The target is a DNA-binding protein from Corynebacterium, possibly a single domain of it.

Target sequence: MFHDDALNASSGQLSDRTSTRIRTCVATRERKPDRELLRVVESPEFPGVILPDPKRRMPGRGAWLTPSIDALDLAEQRRAFGRALRVSTTVDAGHVRTYLAENAGPDFCKED

Starting nanobody, numbered sequentially like the target: EVQLVESGGGLVQAGGSLRLSCVASGIAVEDEYLAWYRQPPGNERDWVATIIFKITLYADSVKGRFTVSRDNAKNTLYLQMNSLEPEDTATYYCWDYTEAIWGQGTLVTVSS

Modelled complex:
């Protein structure tokens, strides 16, 4: 289950002294620094298959997800990936689920 | 400068096996989003396989016969091709999604 309590305090901007980009979590609609989110993209080769992009290196349209199984479940329940990525077919987020289950640690981006 | 150099192509009889290599420089294959494509004579390039982290994806026409893998120590992407068919005849290219570059290609000819 995903709790909404900390995220509504975001006034639309999280300002700091670096080039922090604020993104909206596709599942919860919370606005967060992008370092706190997993970028996901549609597979270039398989319409509807969603891939994790933790290093933010895949070209094309992306969506941003709180990196938890609960947020993934919510995104699937709300069909949020299809809207965010402009996918008209059935969405398969199985690879994102596997990635999140295997990277249930604090640092899914692997930066210092 | 990022470069991808394919090798391992050649003439093989139907039912045979061949392993292609793609040696990368200027990038680490461990960190890259990579694919194999092929271009049959007189045709457009067709997608063959993709590797992103632990995720591997295959075109339906090669599933169960081809395996993509990496050797991070040699900075090399492989395509193991088994049970080759004349329809697998093509020039095979590796592709880096992030850098948007191709290798020069390696020719595979499968004789009946």
């Amino acid at each position: 289950m995903f709790h909404d309590d900390a995220l509504n305090a975001s006034s639309g901007q999280l300002s700091d002294r670096t080039s922090t980009r604020i993104r909206t979590c596709v599942a919860t609609r919370e606005r967060k620094p992008d370092r706190e989110l997993l970028r996901v993209v549609e597979s270039p080769e398989f319409p509807g298959v969603i891939l994790p992009d933790p290093k933010r290196r895949m070209p094309g349209r992306g969506a941003w997800l709180t990196p938890s199984i609960d947020a993934l479940d919510l995104a699937e329940q709300r069909r949020a990936f299809g809207r965010a990525l402009r996918v008209s077919t059935t969405v398969d987020a199985g690879h994102v689920r596997t990635y999140l289950a295997e990277n249930a640690g604090p640092d899914f981006c692997k930066e210092d | 400068e990022v470069q991808l150099v394919e090798s391992g192509g050649g003439l093989v009889q139907a039912g045979g096996s061949l392993r292609l290599s793609c040696v990368a420089s200027g990038i680490a294959v461990e960190d890259e989003y990579l694919a194999w494509y092929r271009q049959p004579p007189g045709n457009e390039r067709d997608w063959v396989a993709t590797i992103i982290f632990k995720i591997t994806l295959y075109a339906d026409s090669v599933k169960g016969r081809f395996t993509v893998s990496r050797d991070n120590a040699k900075n090399t992407l492989y395509l193991q091709m088994n049970s080759l068919e004349p329809e697998d005849t093509a020039t095979y290219y590796c592709w880096d999604y992030t850098e948007a570059i191709w290798g020069q290609g390696t020719l595979v000819t499968v004789s009946s």

All structures, and all gains or losses in binding, are computed rather than measured.

## Candidate 1: E32D and F53H

In the nanobody's CDR1, E32 forms a salt bridge with target R57, while F53 in CDR2 rests on target P54 and K55. With both substituted, computed binding is about level, and the starting design remains the current lead. D32 keeps the bridge, and H53 lies against target P54 and Y99, so similar contacts probably replace the old ones.

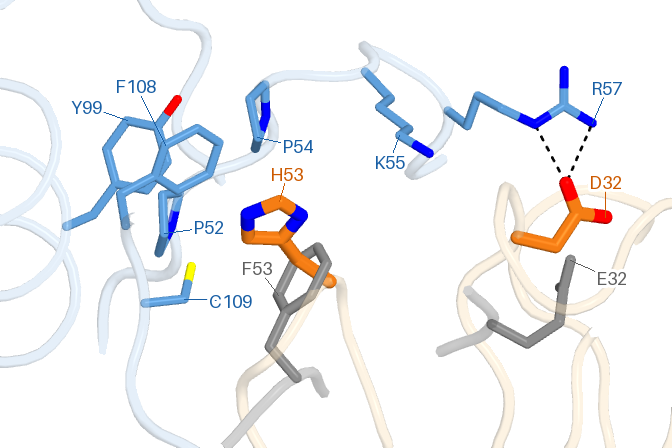
E32D and F53H near target P54, K55, R57 and Y99, with old side chains gray, new ones orange and target residues blue. In every panel, a dashed line is a polar contact in that particular model; the text follows the consensus of the predictions, so the two can differ.

## Candidate 2: E32R and Y33D

Both CDR1 charges change: E32 pairs with target R57, and neutral Y33 hydrogen-bonds to target D53 and packs against D53 and M58. The pair is expected to hurt badly. No reliable pose emerges, perhaps because each new residue faces a like charge.

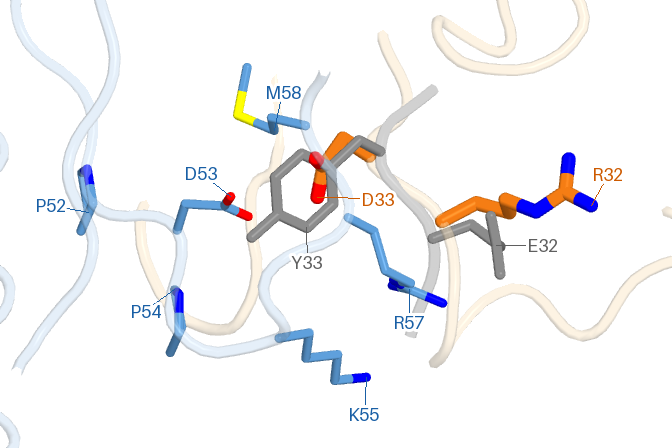
E32R and Y33D beside target D53, R57 and M58.

## Candidate 3: T50I

T50 in CDR2 only grazes target E45. By the model, the isoleucine variant is less likely to bind. Its placement is uncertain, but a larger, nonpolar side chain plausibly makes a poor neighbor for a carboxylate.

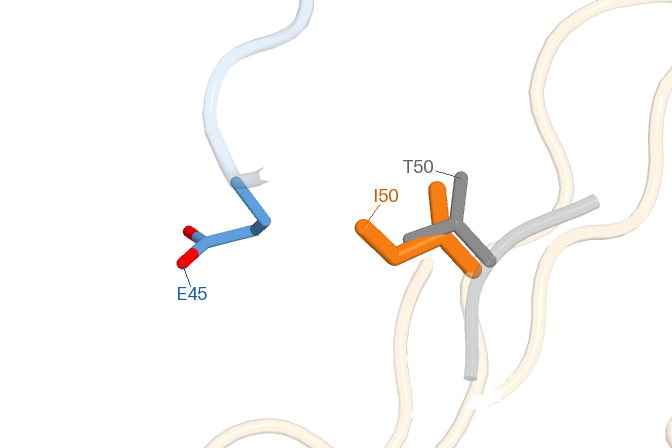
T50I next to target E45.

## Candidate 4: Y33K and L57I

Y33 contacts target D53 and M58, and CDR2's L57 leans on target F46 and H95. Computed binding falls steeply. Without a dependable pose, the loss of the aromatic ring cannot be separated from the altered branching at binder position 57.

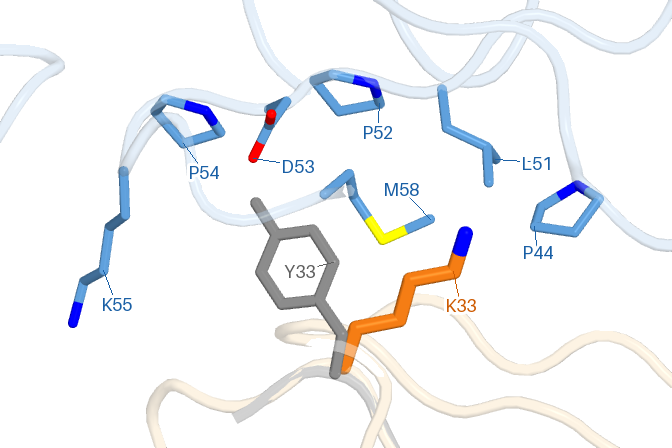
Y33K near target D53 and M58, with the variant laid onto the earlier design's pose.

## Candidate 5: I52Y and T98F

I52 in CDR2 brushes target L51, P52 and M58. T98 in CDR3 packs on target R57 and hydrogen-bonds to its backbone. Together the substitutions are expected to help greatly, and this becomes the current lead.

Y52 hydrogen-bonds to the backbone of target P52, while F98 covers target R57 and M58. Binder Y33 shifts from target D53 to P44 and E45, hydrogen-bonding to E45 as binder Y37 lets go of it. The larger rings probably fill the interface better, though neither can be credited alone.

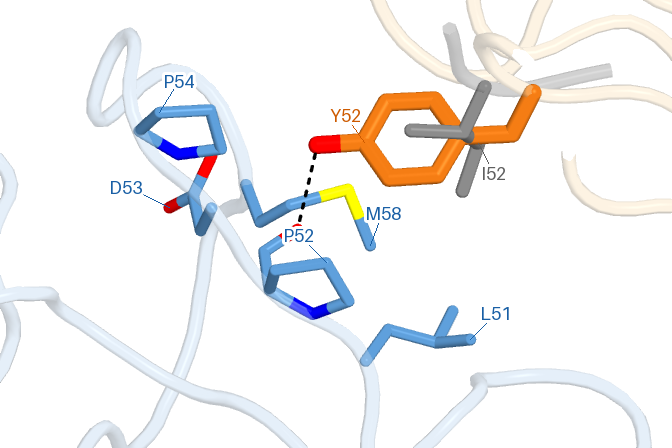
I52Y among target L51, P52 and M58.

## Candidate 6: D31E and Y33K

D31 in CDR1 has a salt bridge to target K55 and a backbone hydrogen bond with R57. Y33 now hydrogen-bonds to target S43 and E45 and packs on P44, E45, L51 and M58. This candidate is much less likely to bind, by the model, and has no settled pose. Lysine probably cannot replace the ring's broad packing, although D31E may contribute.

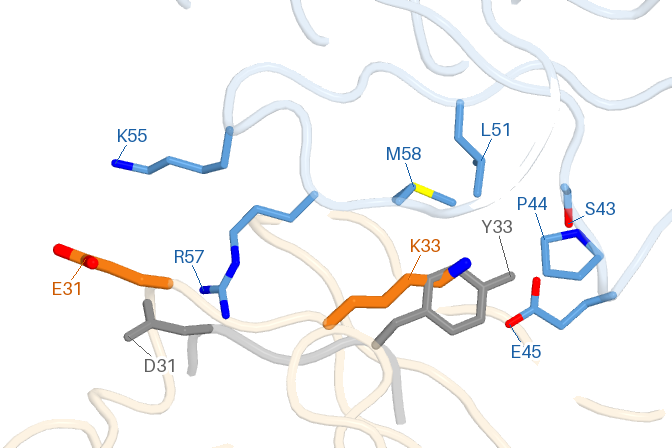
D31E and Y33K near target E45, K55, R57 and M58.

## Candidate 7: T50V

In the current lead, T50 hydrogen-bonds to target E45. Swapping its hydroxyl for a methyl sends computed binding sharply down. V50 still touches E45 but cannot donate a hydrogen bond. Since the two side chains are nearly the same shape, the hydroxyl is likely what matters.

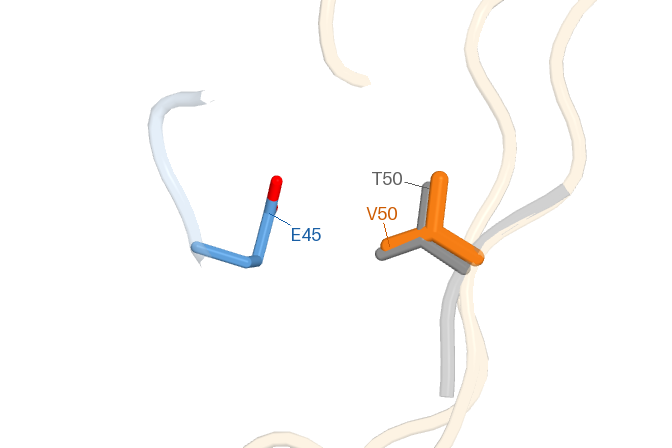
T50V against target E45.

## Candidate 8: T50E and Y97V

These substitutions replace T50, a partner of target E45, and CDR3's Y97, which packs on target P44, M58 and P59. A large loss of binding is predicted. The pose is unresolved, but glutamate could repel E45, and valine may be too short to reach the nonpolar patch.

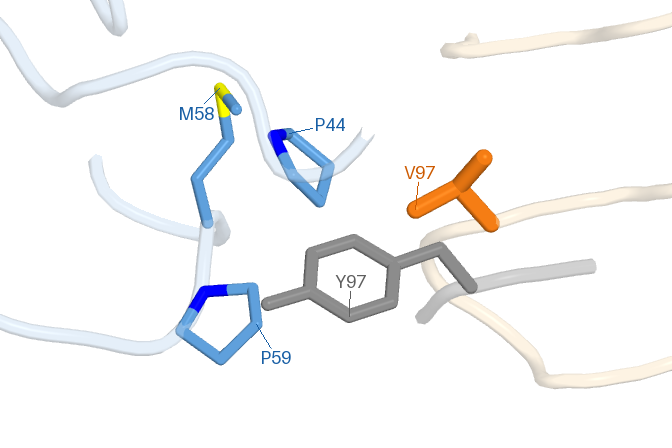
Y97V near target P44, M58 and P59.

## Candidate 9: Y97L

Y97, lying across target P44, M58 and P59, becomes leucine. Computed binding goes up, making this the current lead. L97 gives up P44 but keeps M58 and P59. A compact aliphatic side chain may fit that nonpolar pair more comfortably than a ring.

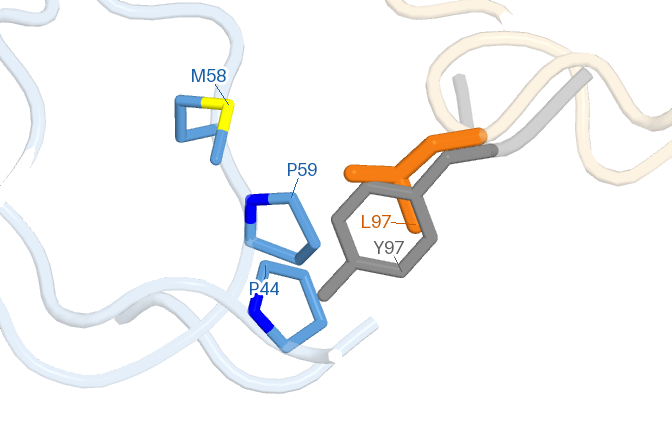
Y97L beside target P44, M58 and P59.

## Candidate 10: T50R and F98W

Both side chains grow: T50 hydrogen-bonds to target E45, and F98 sits on target R57 and M58. The model rates the result far less likely to bind and finds no convincing pose. Crowding at either site is a possible cause.

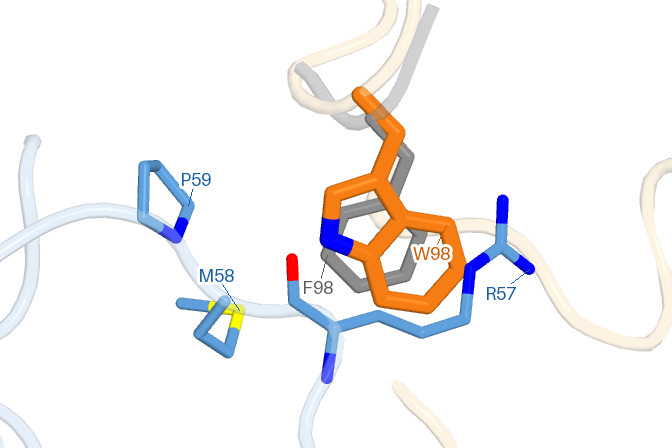
F98W by target R57, M58 and P59.

## Candidate 11: E32D and F98Y

E32 and F98 both contact target R57, and F98 also reaches M58. Shortening the acid and adding a ring hydroxyl leaves computed binding essentially unchanged, so the current lead stays. D32 has no stable contact, Y98 touches only R57, and binder D31 loses its backbone bond to R57. The contacts do not explain why these losses are tolerated.

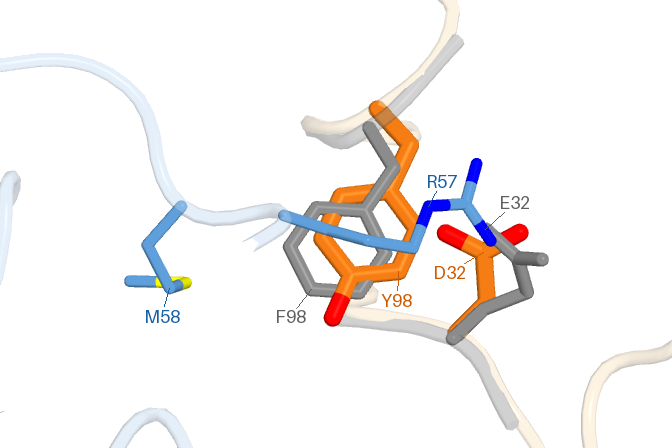
E32D and F98Y around target R57 and M58.

## Candidate 12: Y52F

Y52 packs on target L51 and M58 and hydrogen-bonds to the P52 backbone. Removing its hydroxyl is expected to make little difference, and the current lead keeps tyrosine. F52 retains only the M58 contact, suggesting that the ring matters more than the hydrogen bond.

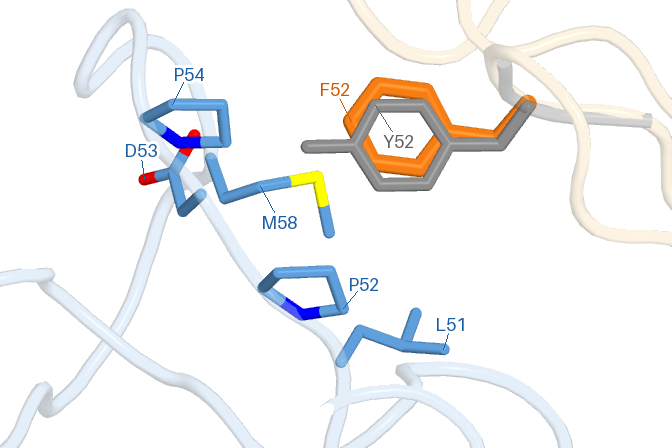
Y52F among target L51, P52 and M58.

## Candidate 13: L97Y and F98Y

In CDR3, L97 contacts target M58 and P59, and F98 contacts target R57 and M58. With tyrosine at both, computed binding drops heavily.

Y97 turns toward target P44 and E45, hydrogen-bonding to E45, while Y98 keeps the old partners. Binder F53 gains target Y99, and binder D31 loses its backbone bond to target R57. F98Y is tolerated in candidate 11, so leaving the M58/P59 patch is the likelier cost, though the tyrosines may compound each other.

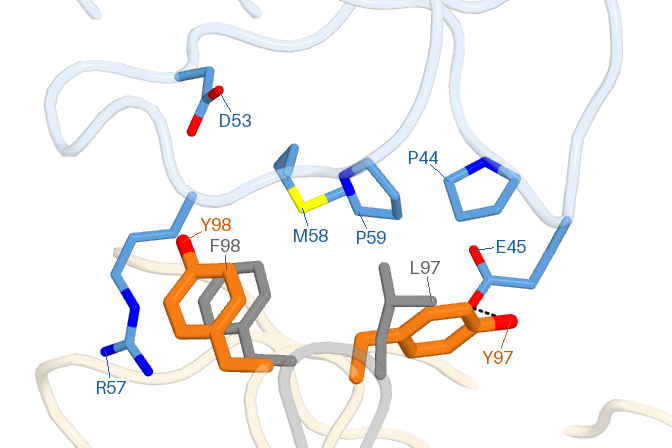
L97Y and F98Y near target P44, E45, R57, M58 and P59.

## Candidate 14: I55H

I55 in CDR2 nestles against target L51, P52 and H95. Histidine here is expected to hurt severely. H55 adds a hydrogen bond to target H95 and packing on Y99, but it leaves L51, and binder Y52 loses its bond to the target P52 backbone. The new polar contact apparently cannot make up for the lost hydrophobic fit.

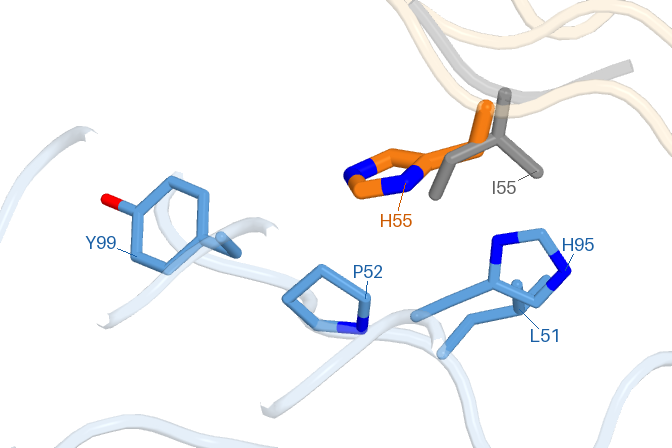
I55H among target L51, P52, H95 and Y99.

## Candidate 15: F53L and E99D

F53 packs on target P54, and E99 in CDR3 forms a salt bridge with target R57. By the model, the double substitution is more likely to bind, and it becomes the current lead.

L53 touches both target P54 and Y99, D99 has no persistent contact, and binder Y37 regains its hydrogen bond to target E45. Better seating of CDR2 may outweigh the lost bridge, but neither substitution is tested alone.

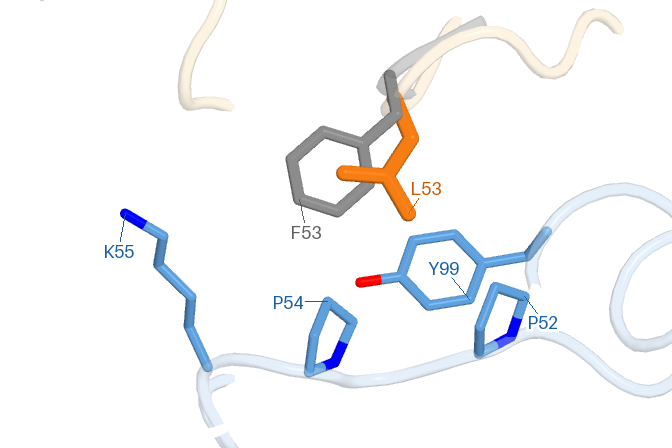
F53L beside target P54 and Y99.

## Candidate 16: E32Y and T50R

E32 pairs with target R57, and T50 hydrogen-bonds to target E45. Replacing both drives computed binding far down.

Y32 hardly reaches R57, while R50 forms a salt bridge with E45. Binder D31, L57 and D99 gain contacts with target K55, F46 and R57, respectively. However, binder Y33 and I55 lose target L51, and binder Y37 loses E45. Arginine's bulk may disturb the surrounding packing, although E32Y could share the blame.

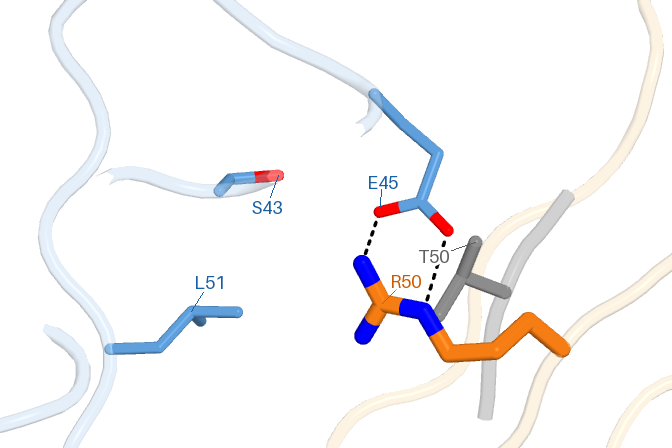
T50R near target S43, E45 and L51.

## Candidate 17: L53F and L97H

L53 rests on target P54 and Y99, and L97 on target M58 and P59. Putting rings at both positions is expected to hurt substantially. F53 holds no lasting contact, H97 trades target M58 for P44, and binder Y52 slips off target L51. Both leucines probably fit better, though their contributions cannot be separated here.

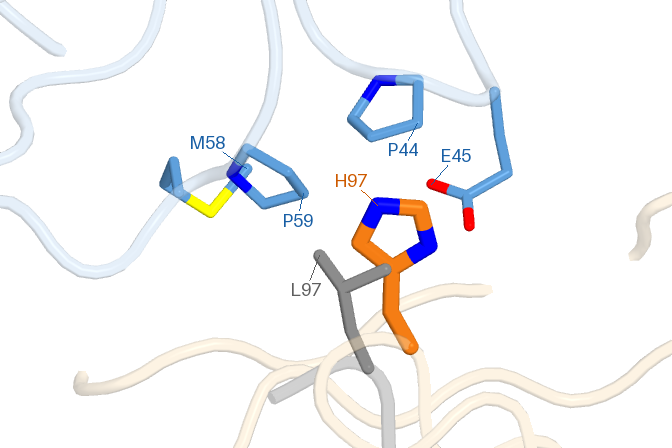
L97H near target P44, M58 and P59.

## What the predictions favor

The best design is candidate 15, carrying I52Y, F53L, Y97L, T98F and E99D. Its modelled interface is confident, and it is predicted to bind far better than the starting nanobody.

Final sequence: EVQLVESGGGLVQAGGSLRLSCVASGIAVEDEYLAWYRQPPGNERDWVATIYLKITLYADSVKGRFTVSRDNAKNTLYLQMNSLEPEDTATYYCWDLFDAIWGQGTLVTVSS

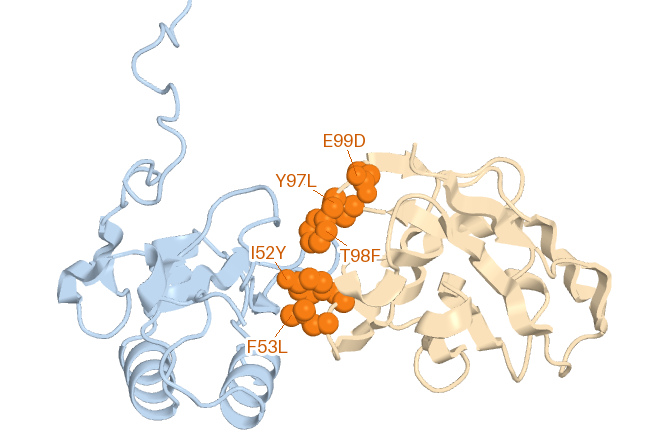
The final complex, with the target pale blue, the binder pale orange and side chains that differ from the start as orange spheres.

The predictions favor hydrophobic coverage of the target's L51, P52, P54, M58 and P59. On the binder, that means aromatic rings at 33, 52 and 98, isoleucine at 55, and leucine at 97 and probably 53. Framework W47 against target E45 and F46, and binder L57 against target H95, complete the surface, though neither is tested alone.

Target E45 appears to want neutral hydrogen-bond donors: binder Y33, Y37 and especially the small T50. Binder D31 and E32 engage target R57, but salt bridges there seem dispensable in some settings, as does the hydroxyl of binder Y52.

The model argues against replacing binder T50, putting a charge at 33, or placing polar rings at 55 or 97. A new hydrogen bond or salt bridge is not expected to pay off when it comes at the cost of packing on target L51 or M58.